# Antibody variants against a Clostridia WXG100 protein

The target is a WXG100 family type VII secretion target from Clostridia.

Target sequence (residues named without a prefix): MSKILKVNFDAFEYTISKYQESIDLFEETLNKLNKSIDILKTSGWDSDASEEFFNTFDNKWKYNMELHIKILNHFKECIKSSQEDYKKLDELIQTTLKSLQL

Starting antibody Fv (heavy chain H: and light chain L:, each numbered sequentially): VH: QVQLVQSGAEVKKPGSSVKVSCKASGGDFINYELSWVRQAPGQGLEYLGYILPVISGGNYNEKFKGRVTITADKSTSTAYMELSSLRSEDTAVYYCARSGNEDGPVRLGLDVWGQGTMVTVSS VL: DVVMTQSPLSLPVTLGQPASISCRSSQSLVNSLGNVYLNWFQQRPGQSPRRLIYKASNRDSGVPDRFSGSGSGTDFTLKISRVEAEDVGVYYCMQNLEKPYTFGQGTKLEIK

The predicted pose of the binder on its target:
């Protein structure tokens, strides 16, 4: 019966799982880099170059990475929503077929 | 400091629609994740959905089955929540809230809340 | 949806005594790398919710250290070491592992 829809629900589950794994990894990478940069901020490196480096990291690179993580999570949610819509359609088809047998 | 200021209280009749605004200041609105949460009188908290202004993309709690629309206006740093086909059980305080903070991991919970907007649905 | 269950729902406490609130989730709130997606909120009478704790145990800035959070997996606790009059209100746990975000029923803390 699910072959009538031609939807591979296992592929949806796999894709959602991989998006989540990627999101988690990016968040951990960002956390590790933040910690590393904090250590460098307390190193005694205090120059115009160090100020520019920290500003670029905090206000450009880190900012952009956080934004991409939010967007990735949104795409994962869109995939989940589509999967749920197909599951509801499949359930409706099965219920209708059962009512016709009765 | 980040602030979320919501529009004023509303009284609506069943079957009508309400649109609540949430104006952000003191931060970078385009990069927020803004959520909407409601609380019926004497009741708990219920999540409605969210929006990412940067891509004008969001998603909604299934419970509200096409009755809720969440939008954002980047030029005014304002998010909107519209709830249609109002019923008496939609009487609640509606909150907007931001997820995370400017300097933390993106999946910190709702850290900044608006003051709430009372929506009363009565005939 | 992830179901969040709080106990107790009503918590009368004598001033200066400890208080403990439990929250359970219908699935693990821990991601593949060990991060925990559980938050605690306080809602004082007539006010918006205020986040107290994020990632199960991290106190927000400005939150008194008499508040502490613990737990992992599906079982979480908020503790107040010595309840003060200003702690009156309703406390909520919330998961933010998956959308929609979901809340416990709330625990009303009152001074008896």
């Amino acid at each position: 019966m699910s072959k009538i829809l031609k939807v591979n629900f296992d592929a949806f589950e796999y894709t959602i799982s991989k998006y989540q794994e990627s999101i988690d990894l990016f968040e951990e990478t960002l956390n590790k880099l933040n910690k590393s940069i904090d250590i460098l901020k307390t190193s005694g490196w205090d120059s115009d170059a160090s100020e520019e480096f920290f500003n670029t990291f905090d206000n450009k690179w880190k900012y952009n990475m956080e934004l991409h993580i939010k967007i990735l999570n949104h795409f994962k949610e869109c995939i989940k929503s589509s999967q749920e819509d197909y599951k509801k359609l499949d359930e409706l088809i099965q219920t209708t077929l059962k009512s016709l047998q009765l | 400091q980040v602030q979320l200021v919501q529009s004023g209280a509303e009284v609506k009749k069943p079957g009508s629609s309400v649109k609540v605004s949430c104006k952000a200041s003191g931060g970078d609105f385009i990069n927020y994740e803004l959520s909407w949460v409601r609380q019926a009188p004497g009741q708990g908290l219920e999540y409605l959905g969210y929006i990412l202004p940067v891509i004008s993309g969001g998603n909604y709690n299934e419970k509200f089955k096409g009755r809720v629309t969440i939008t954002a206006d980047k030029s005014t740093s304002t998010a909107y929540m519209e709830l249609s086909s109002l019923r008496s059980e939609d009487t609640a305080v509606y909150y907007c809230a931001r997820s995370g903070n400017e300097d933390g991991p993106v999946r910190l919970g709702l850290d900044v809340w608006g003051q709430g907007t009372m929506v009363t649905v009565s005939s | 949806d992830v179901v969040m269950t709080q106990s107790p729902l009503s918590l009368p406490v004598t001033l200066g005594q400890p208080a403990s609130i439990s929250c359970r989730s219908s699935q693990s709130l821990v991601n593949s790398l060990g991060n925990v997606y559980l938050n605690w909120f306080q809602q004082r009478p007539g006010q918006s919710p205020r986040r107290l704790i994020y990632k199960a145990s991290n106190r927000d800035s400005g939150v008194p250290d008499r508040f502490s959070g613990s737990g992992s997996g599906t079982d979480f606790t908020l503790k107040i070491s010595r309840v003060e009059a200003e702690d009156v209100g309703v406390y909520y746990c919330m998961q933010n592992l998956e959308k929609p975000y979901t809340f416990g029923q709330g625990t009303k803390l009152e001074i008896k």

All structures and effects on binding here are computed rather than measured, and each verdict reflects how a structure prediction model judges the interface.

Step 1. Q: What happens with H:valine 54 to threonine and L:asparagine 31 to serine? A: Predicted affinity falls. In the starting design, H:Val54 in CDR-H2 rests on target Leu67 and Ile71, and L:Asn31 in CDR-L1 hydrogen-bonds to Asp24. The variant cannot be placed reliably, but threonine may be too polar for that greasy patch, or serine too short for the bond.

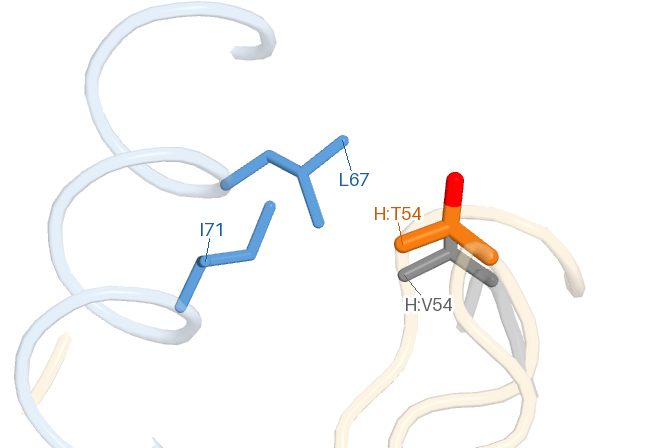
H:valine 54 to threonine beside Leu67 and Ile71, with the old side chain gray, the new one orange and target residues blue. Only one of the repeated predictions is pictured each time, with dashes for its possible hydrogen bonds; some don't hold up in repeat predictions, and the text doesn't count them.

Step 2. Q: How about H:tyrosine 50 to glutamine with H:valine 106 to lysine? A: The pair is predicted to impair binding severely. H:Tyr50 in CDR-H2 lies against His74 and hydrogen-bonds to it, while H:Val106 in CDR-H3 nestles among Glu66, Ile69 and Lys70. No dependable pose emerges. Losing the ring or crowding a long, charged chain beside Lys70 could be responsible.

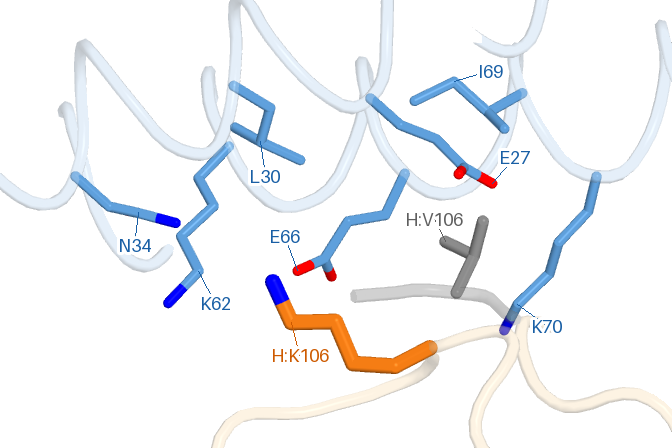
H:valine 106 to lysine, laid onto the earlier design's pose, near Glu66, Ile69 and Lys70.

Step 3. Q: What do H:isoleucine 55 to leucine and H:glycine 104 to proline do? A: Predicted affinity is about unchanged, so neither is kept. Leucine in CDR-H2 covers Ile71 and His74 as isoleucine does. In CDR-H3, proline trades glycine's faint contact with Glu66 for packing against target Asn34, while H:Val106 loses Lys70.

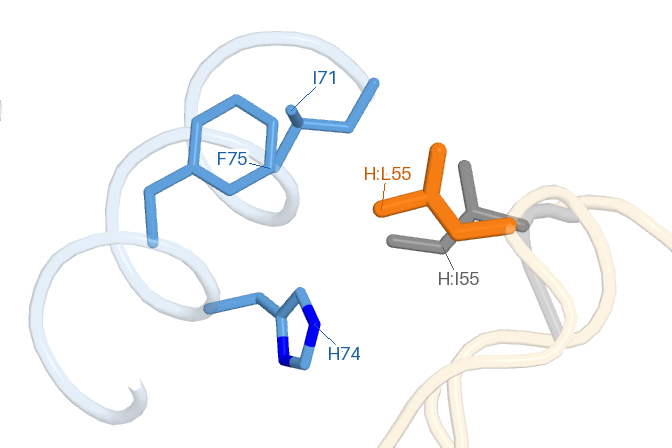
H:isoleucine 55 to leucine with Ile71, His74 and Phe75.

Step 4. Q: What follows from H:asparagine 31 to valine plus H:leucine 52 to glutamine? A: The variant is far less likely to bind, by the model. H:Asn31 in CDR-H1 hydrogen-bonds to Tyr63, which a valine side chain cannot do. H:Leu52 in CDR-H2 offers Lys70 and His74 a nonpolar surface, which glutamine would make polar. Without a trustworthy pose, both explanations remain inferences.

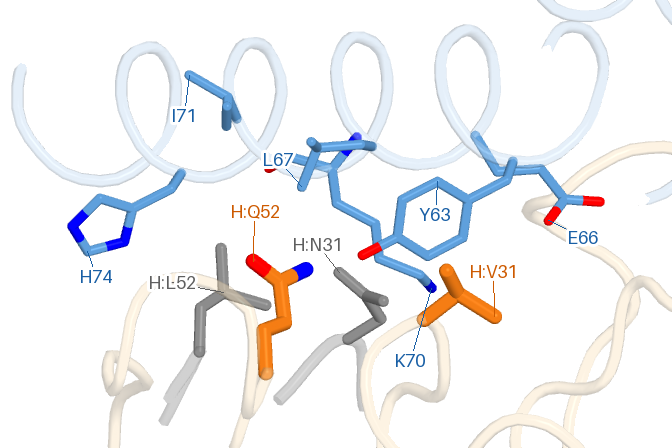
H:asparagine 31 to valine and H:leucine 52 to glutamine, facing Tyr63, Leu67, Lys70 and His74.

Step 5. Q: And H:tyrosine 50 to arginine with H:glycine 58 to histidine, both in CDR-H2? A: This is computed to be unfavorable. It removes the tyrosine ring from His74 and adds bulk where glycine only grazes that same residue. Either might disturb the fit, though the new arrangement is too uncertain to read.

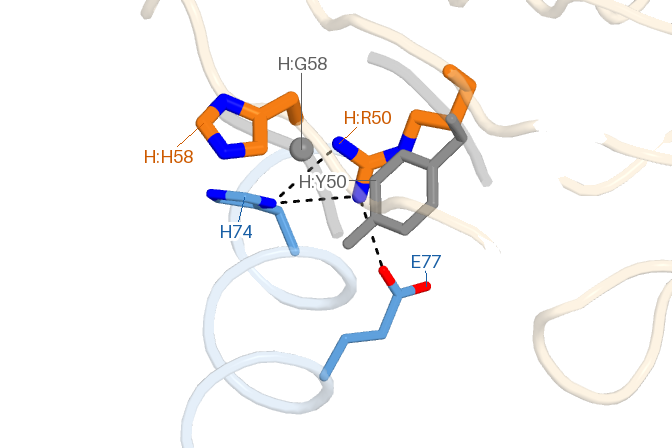
H:tyrosine 50 to arginine and H:glycine 58 to histidine near His74 and Glu77.

Step 6. Q: How does CDR-L3 take L:leucine 97 to arginine and L:lysine 99 to phenylalanine? A: Predicted affinity drops, and the start remains the running best. L:Leu97 has no consistent target contact, but L:Lys99 leans on Glu77. The model finds no convincing pose. Phenylalanine may be a poorer neighbor for that acid, or arginine may unsettle the loop.

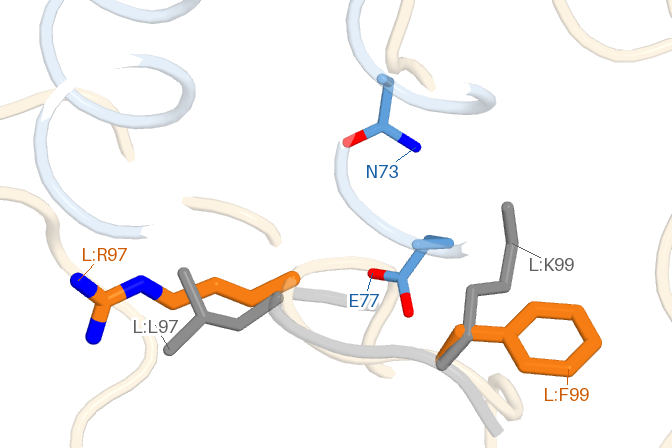
L:lysine 99 to phenylalanine and L:leucine 97 to arginine with Asn73 and Glu77.

Step 7. Q: What does H:asparagine 31 to lysine do alone? A: It is predicted to improve binding, and the variant becomes the running best. Lysine gives up the hydrogen bond to Tyr63 and the contact with Leu67, but still lies along Tyr63, keeps the backbone bond to Lys70 and forms a salt bridge with Glu66. That charge pairing plausibly outweighs the losses, which include a bridge between L:Glu98 and Lys80.

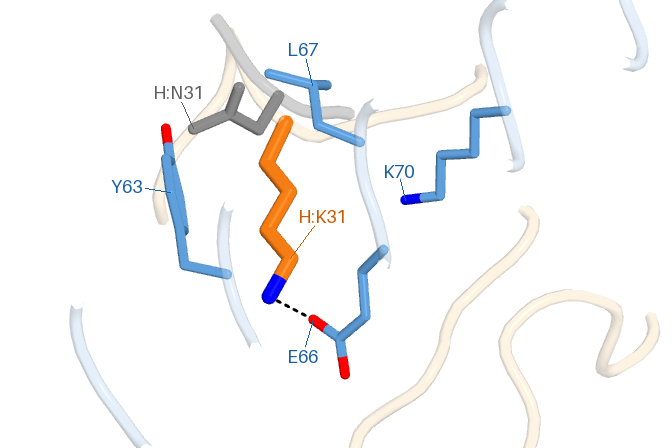
H:asparagine 31 to lysine among Tyr63, Glu66, Leu67 and Lys70.

Step 8. Q: What about H:valine 54 to isoleucine? A: It is computed to be neutral, and valine stays. In the running best, valine touches only Ile71, whereas isoleucine also reaches Leu67. The patch seems to accept a larger hydrophobic group without rewarding it.

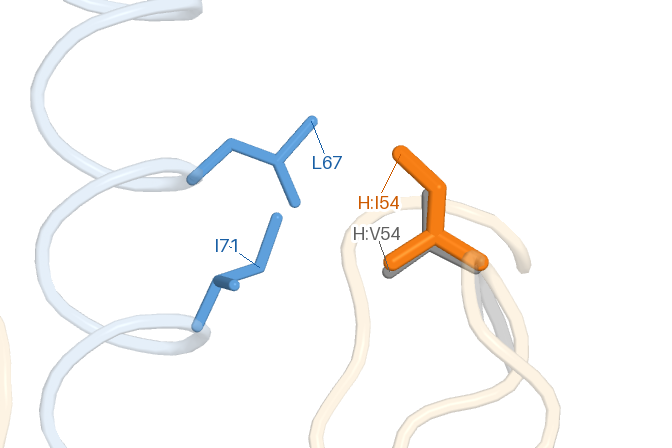
H:valine 54 to isoleucine beside Leu67 and Ile71.

Step 9. Q: How do H:leucine 52 to glutamine and L:leucine 33 to isoleucine fare? A: Predicted affinity falls sharply, with no reliable pose. H:Leu52 normally meets Lys70 and His74, and L:Leu33 in CDR-L1 spans Asp24, Leu25 and Glu28. The glutamine is shared with step 4, which casts suspicion on it, although it is never tested alone.

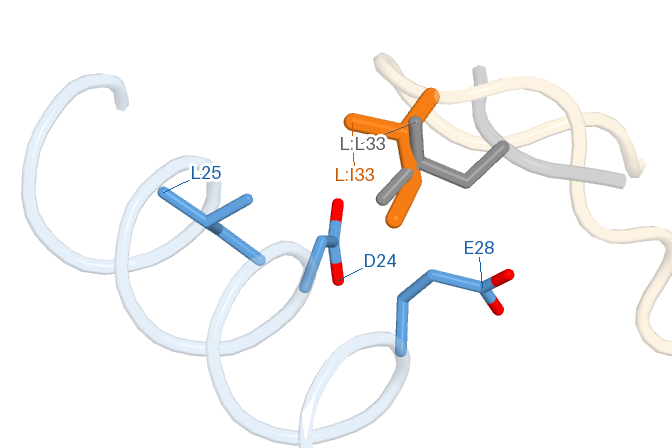
L:leucine 33 to isoleucine with Asp24, Leu25 and Glu28.

Step 10. Q: What comes of H:glycine 58 to lysine with H:valine 106 to isoleucine? A: Predicted affinity rises, and both are carried forward. H:Lys58, like glycine, only brushes His74. H:Ile106 keeps Glu66 and Ile69, leaves Lys70 and reaches Glu27 and Leu30, while H:Asn59 regains a hydrogen bond to the Glu77 backbone. Fuller hydrophobic packing may help, but the two mutations' effects cannot be separated.

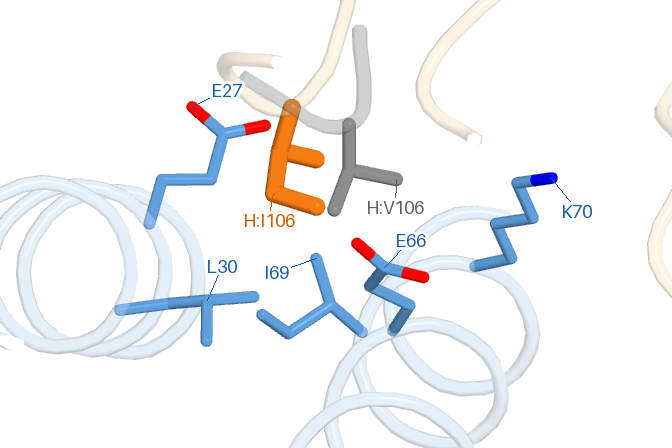
H:valine 106 to isoleucine among Glu27, Leu30, Glu66, Ile69 and Lys70.

Step 11. Q: What if CDR-H2 receives H:isoleucine 55 to valine and H:asparagine 59 to tyrosine? A: The pair is predicted to impair binding. The shorter valine holds Ile71 but no longer reaches His74. Tyrosine loses the hydrogen bond to the Glu77 backbone and hardly meets that residue. Either loss could account for the decline.

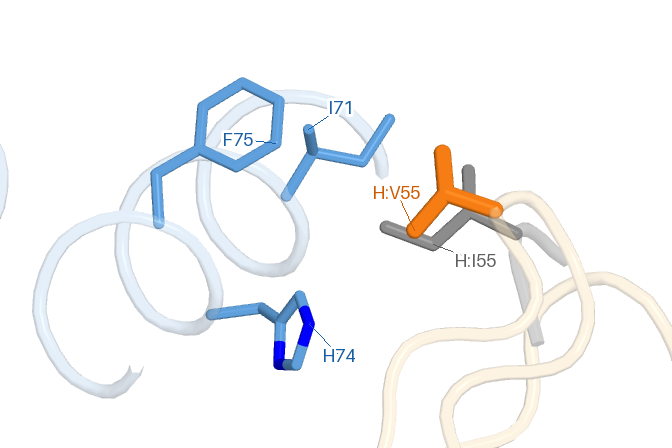
H:isoleucine 55 to valine with Ile71, His74 and Phe75.

Step 12. Q: How about H:lysine 58 to tyrosine and H:isoleucine 106 to arginine? A: Binding is less likely, by the model. H:Tyr58 remains at the fringe of His74. H:Arg106 merely skims Glu27, giving up isoleucine's packing, while H:Lys31 loses its salt bridge and H:Asp28 its packing against Tyr63. Despite the nearby acids, this site appears to prefer a compact hydrophobic group, consistent with step 2.

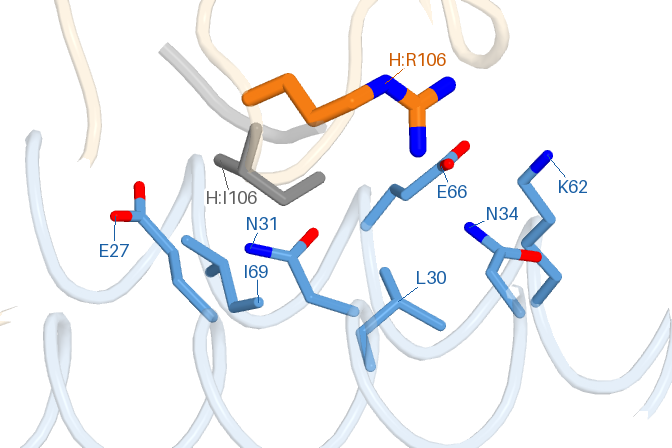
H:isoleucine 106 to arginine near Glu27, Leu30, Glu66 and Ile69.

Step 13. Q: What is the effect of H:tyrosine 32 to alanine in CDR-H1? A: Predicted affinity holds level, and the mutation is not kept. Tyrosine has no lasting target contact and alanine scarcely reaches Lys70, so the ring seems dispensable for the interface.

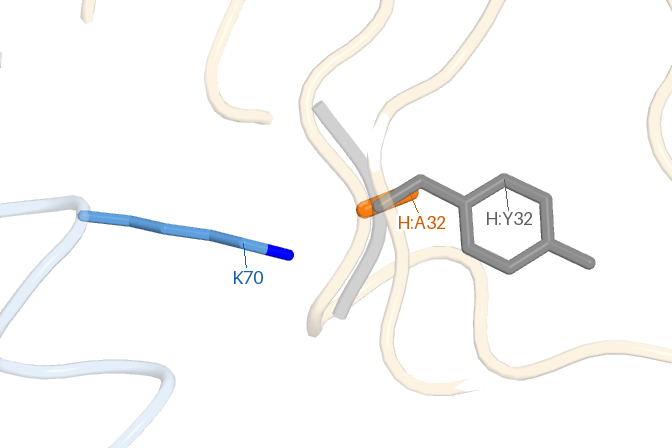
H:tyrosine 32 to alanine near Lys70.

Step 14. Q: And H:tyrosine 32 to aspartate with H:isoleucine 106 to valine? A: The pair is computed to be favorable and joins the running best. H:Asp32 makes no regular target contact. The restored H:Val106 leaves Leu30 and Glu66, sits against Glu27, Ile69 and Asn73, and forms a backbone hydrogen bond with Glu27. New packing joins H:Lys31 to Lys70, H:Tyr50 to Glu77 and H:Pro105 to Ile69. Meanwhile, H:Lys31 loses its backbone bond, H:Val54 leaves Ile71 and H:Asp28 stops packing against Tyr63. Aspartate may shift the fit indirectly, but the contacts do not settle which mutation matters.

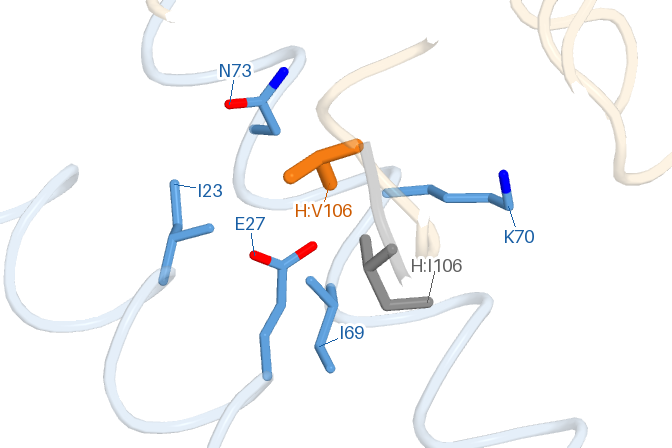
H:isoleucine 106 to valine, with the old binder laid onto the new pose, near Glu27, Ile69 and Asn73.

Step 15. Q: What does L:serine 32 to lysine do in CDR-L1? A: Predicted binding is essentially the same, so serine stays. Serine has no stable target partner, whereas lysine forms a salt bridge with Glu21. The cost of taking both charges out of water may cancel their attraction.

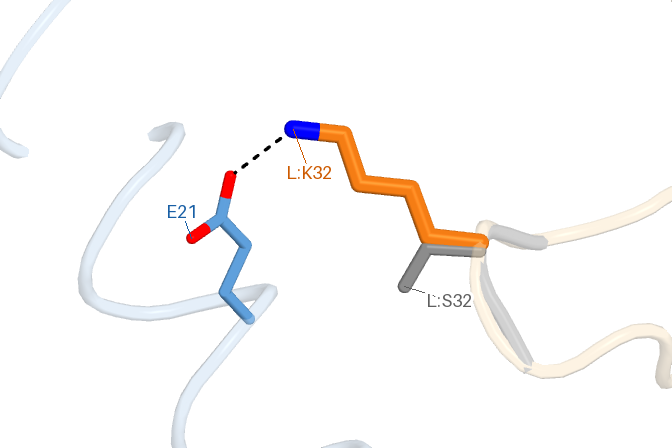
L:serine 32 to lysine beside Glu21.

Step 16. Q: How do H:tyrosine 50 to arginine and H:proline 105 to leucine fare? A: Predicted affinity falls. Arginine preserves the His74 contacts and forms a salt bridge with Glu77. H:Pro105 in CDR-H3 fits among Glu27, Glu66, Ile69 and Lys70, with a backbone bond to Lys70, but leucine only grazes Glu27. Elsewhere, contacts appear at Tyr63, Glu66 and Lys70 and disappear at Glu77, Ser81 and Glu84. Losing proline's rigid fit is a plausible cause, though this arginine also features in the decline at step 5.

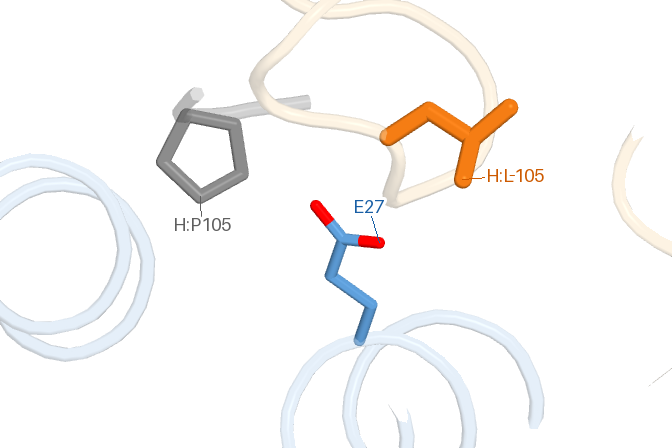
H:proline 105 to leucine near Glu27, with the old binder laid onto the new pose.

Step 17. Q: What follows from H:lysine 31 to tyrosine plus H:leucine 52 to histidine? A: This is computed to be strongly unfavorable, and the binder cannot be placed with confidence. Tyrosine cannot replace lysine's salt bridge to Glu66. Histidine brings a polar ring where leucine now rests on Lys70 and Ile71, which may echo steps 4 and 9.

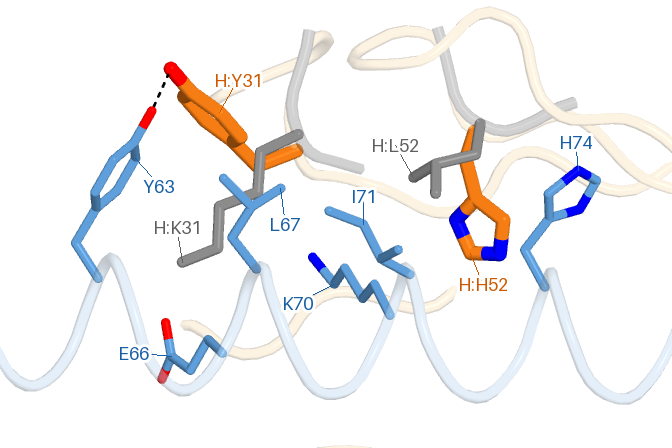
H:lysine 31 to tyrosine and H:leucine 52 to histidine, facing Tyr63, Glu66, Lys70 and Ile71.

Step 18. Q: What about H:aspartate 28 to glutamate with L:asparagine 31 to isoleucine? A: Predicted affinity hardly moves, and neither is kept. Glutamate preserves the CDR-H1 hydrogen bond to Tyr63, while H:Lys31 loses contact with Lys70. Isoleucine still touches Asp24 without hydrogen-bonding to it, suggesting that this bond is not essential.

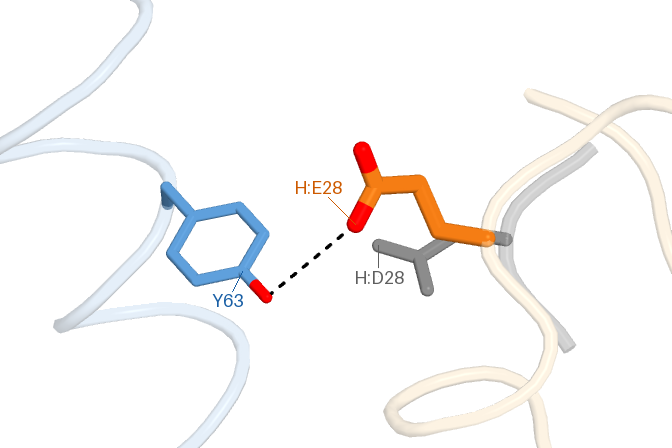
H:aspartate 28 to glutamate beside Tyr63.

The best design overall comes from step 14: VH: QVQLVQSGAEVKKPGSSVKVSCKASGGDFIKDELSWVRQAPGQGLEYLGYILPVISGKNYNEKFKGRVTITADKSTSTAYMELSSLRSEDTAVYYCARSGNEDGPVRLGLDVWGQGTMVTVSS VL: DVVMTQSPLSLPVTLGQPASISCRSSQSLVNSLGNVYLNWFQQRPGQSPRRLIYKASNRDSGVPDRFSGSGSGTDFTLKISRVEAEDVGVYYCMQNLEKPYTFGQGTKLEIK

It differs from the start by H:asparagine 31 to lysine, H:tyrosine 32 to aspartate and H:glycine 58 to lysine. By the model it is far more likely to bind than the start, although confidence in its interface is moderate.

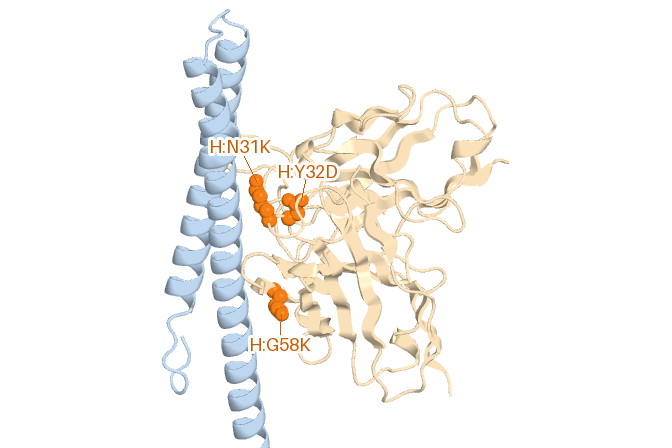
The whole final complex, with the target pale blue, the binder pale orange and side chains that differ from the start as orange spheres.

So what does this helical target surface want? The predictions favor lysine at H:31, paired with Glu66, the only gain traced to a single mutation. They also favor aliphatic side chains at H:52, H:54 and H:55 over Leu67, Lys70, Ile71 and His74, with H:Tyr50 bonding to His74 and H:Asn59 beside Glu77. In CDR-H3 they prefer H:Pro105 followed by valine or isoleucine, against Glu27 and Ile69. H:Asp32 and H:Lys58 accompany gains without a clear direct role.

Around that center, the modelled interface retains H:Asp28 at Tyr63, H:Arg107, L:Asn31 and L:Leu33 at Asp24, and L:Lys99 at Glu77. Framework salt bridges link H:Glu62 to Lys88 and H:Lys65 to Asp85.

The predictions argue against polar replacements at H:52 above all, and also against long positive side chains at H:106 and the loss of H:Tyr50 or H:Pro105, though each warning rests on paired mutations. Extra contacts alone are not enough, since neither a larger side chain at H:54 nor a salt bridge to Glu21 raises predicted affinity.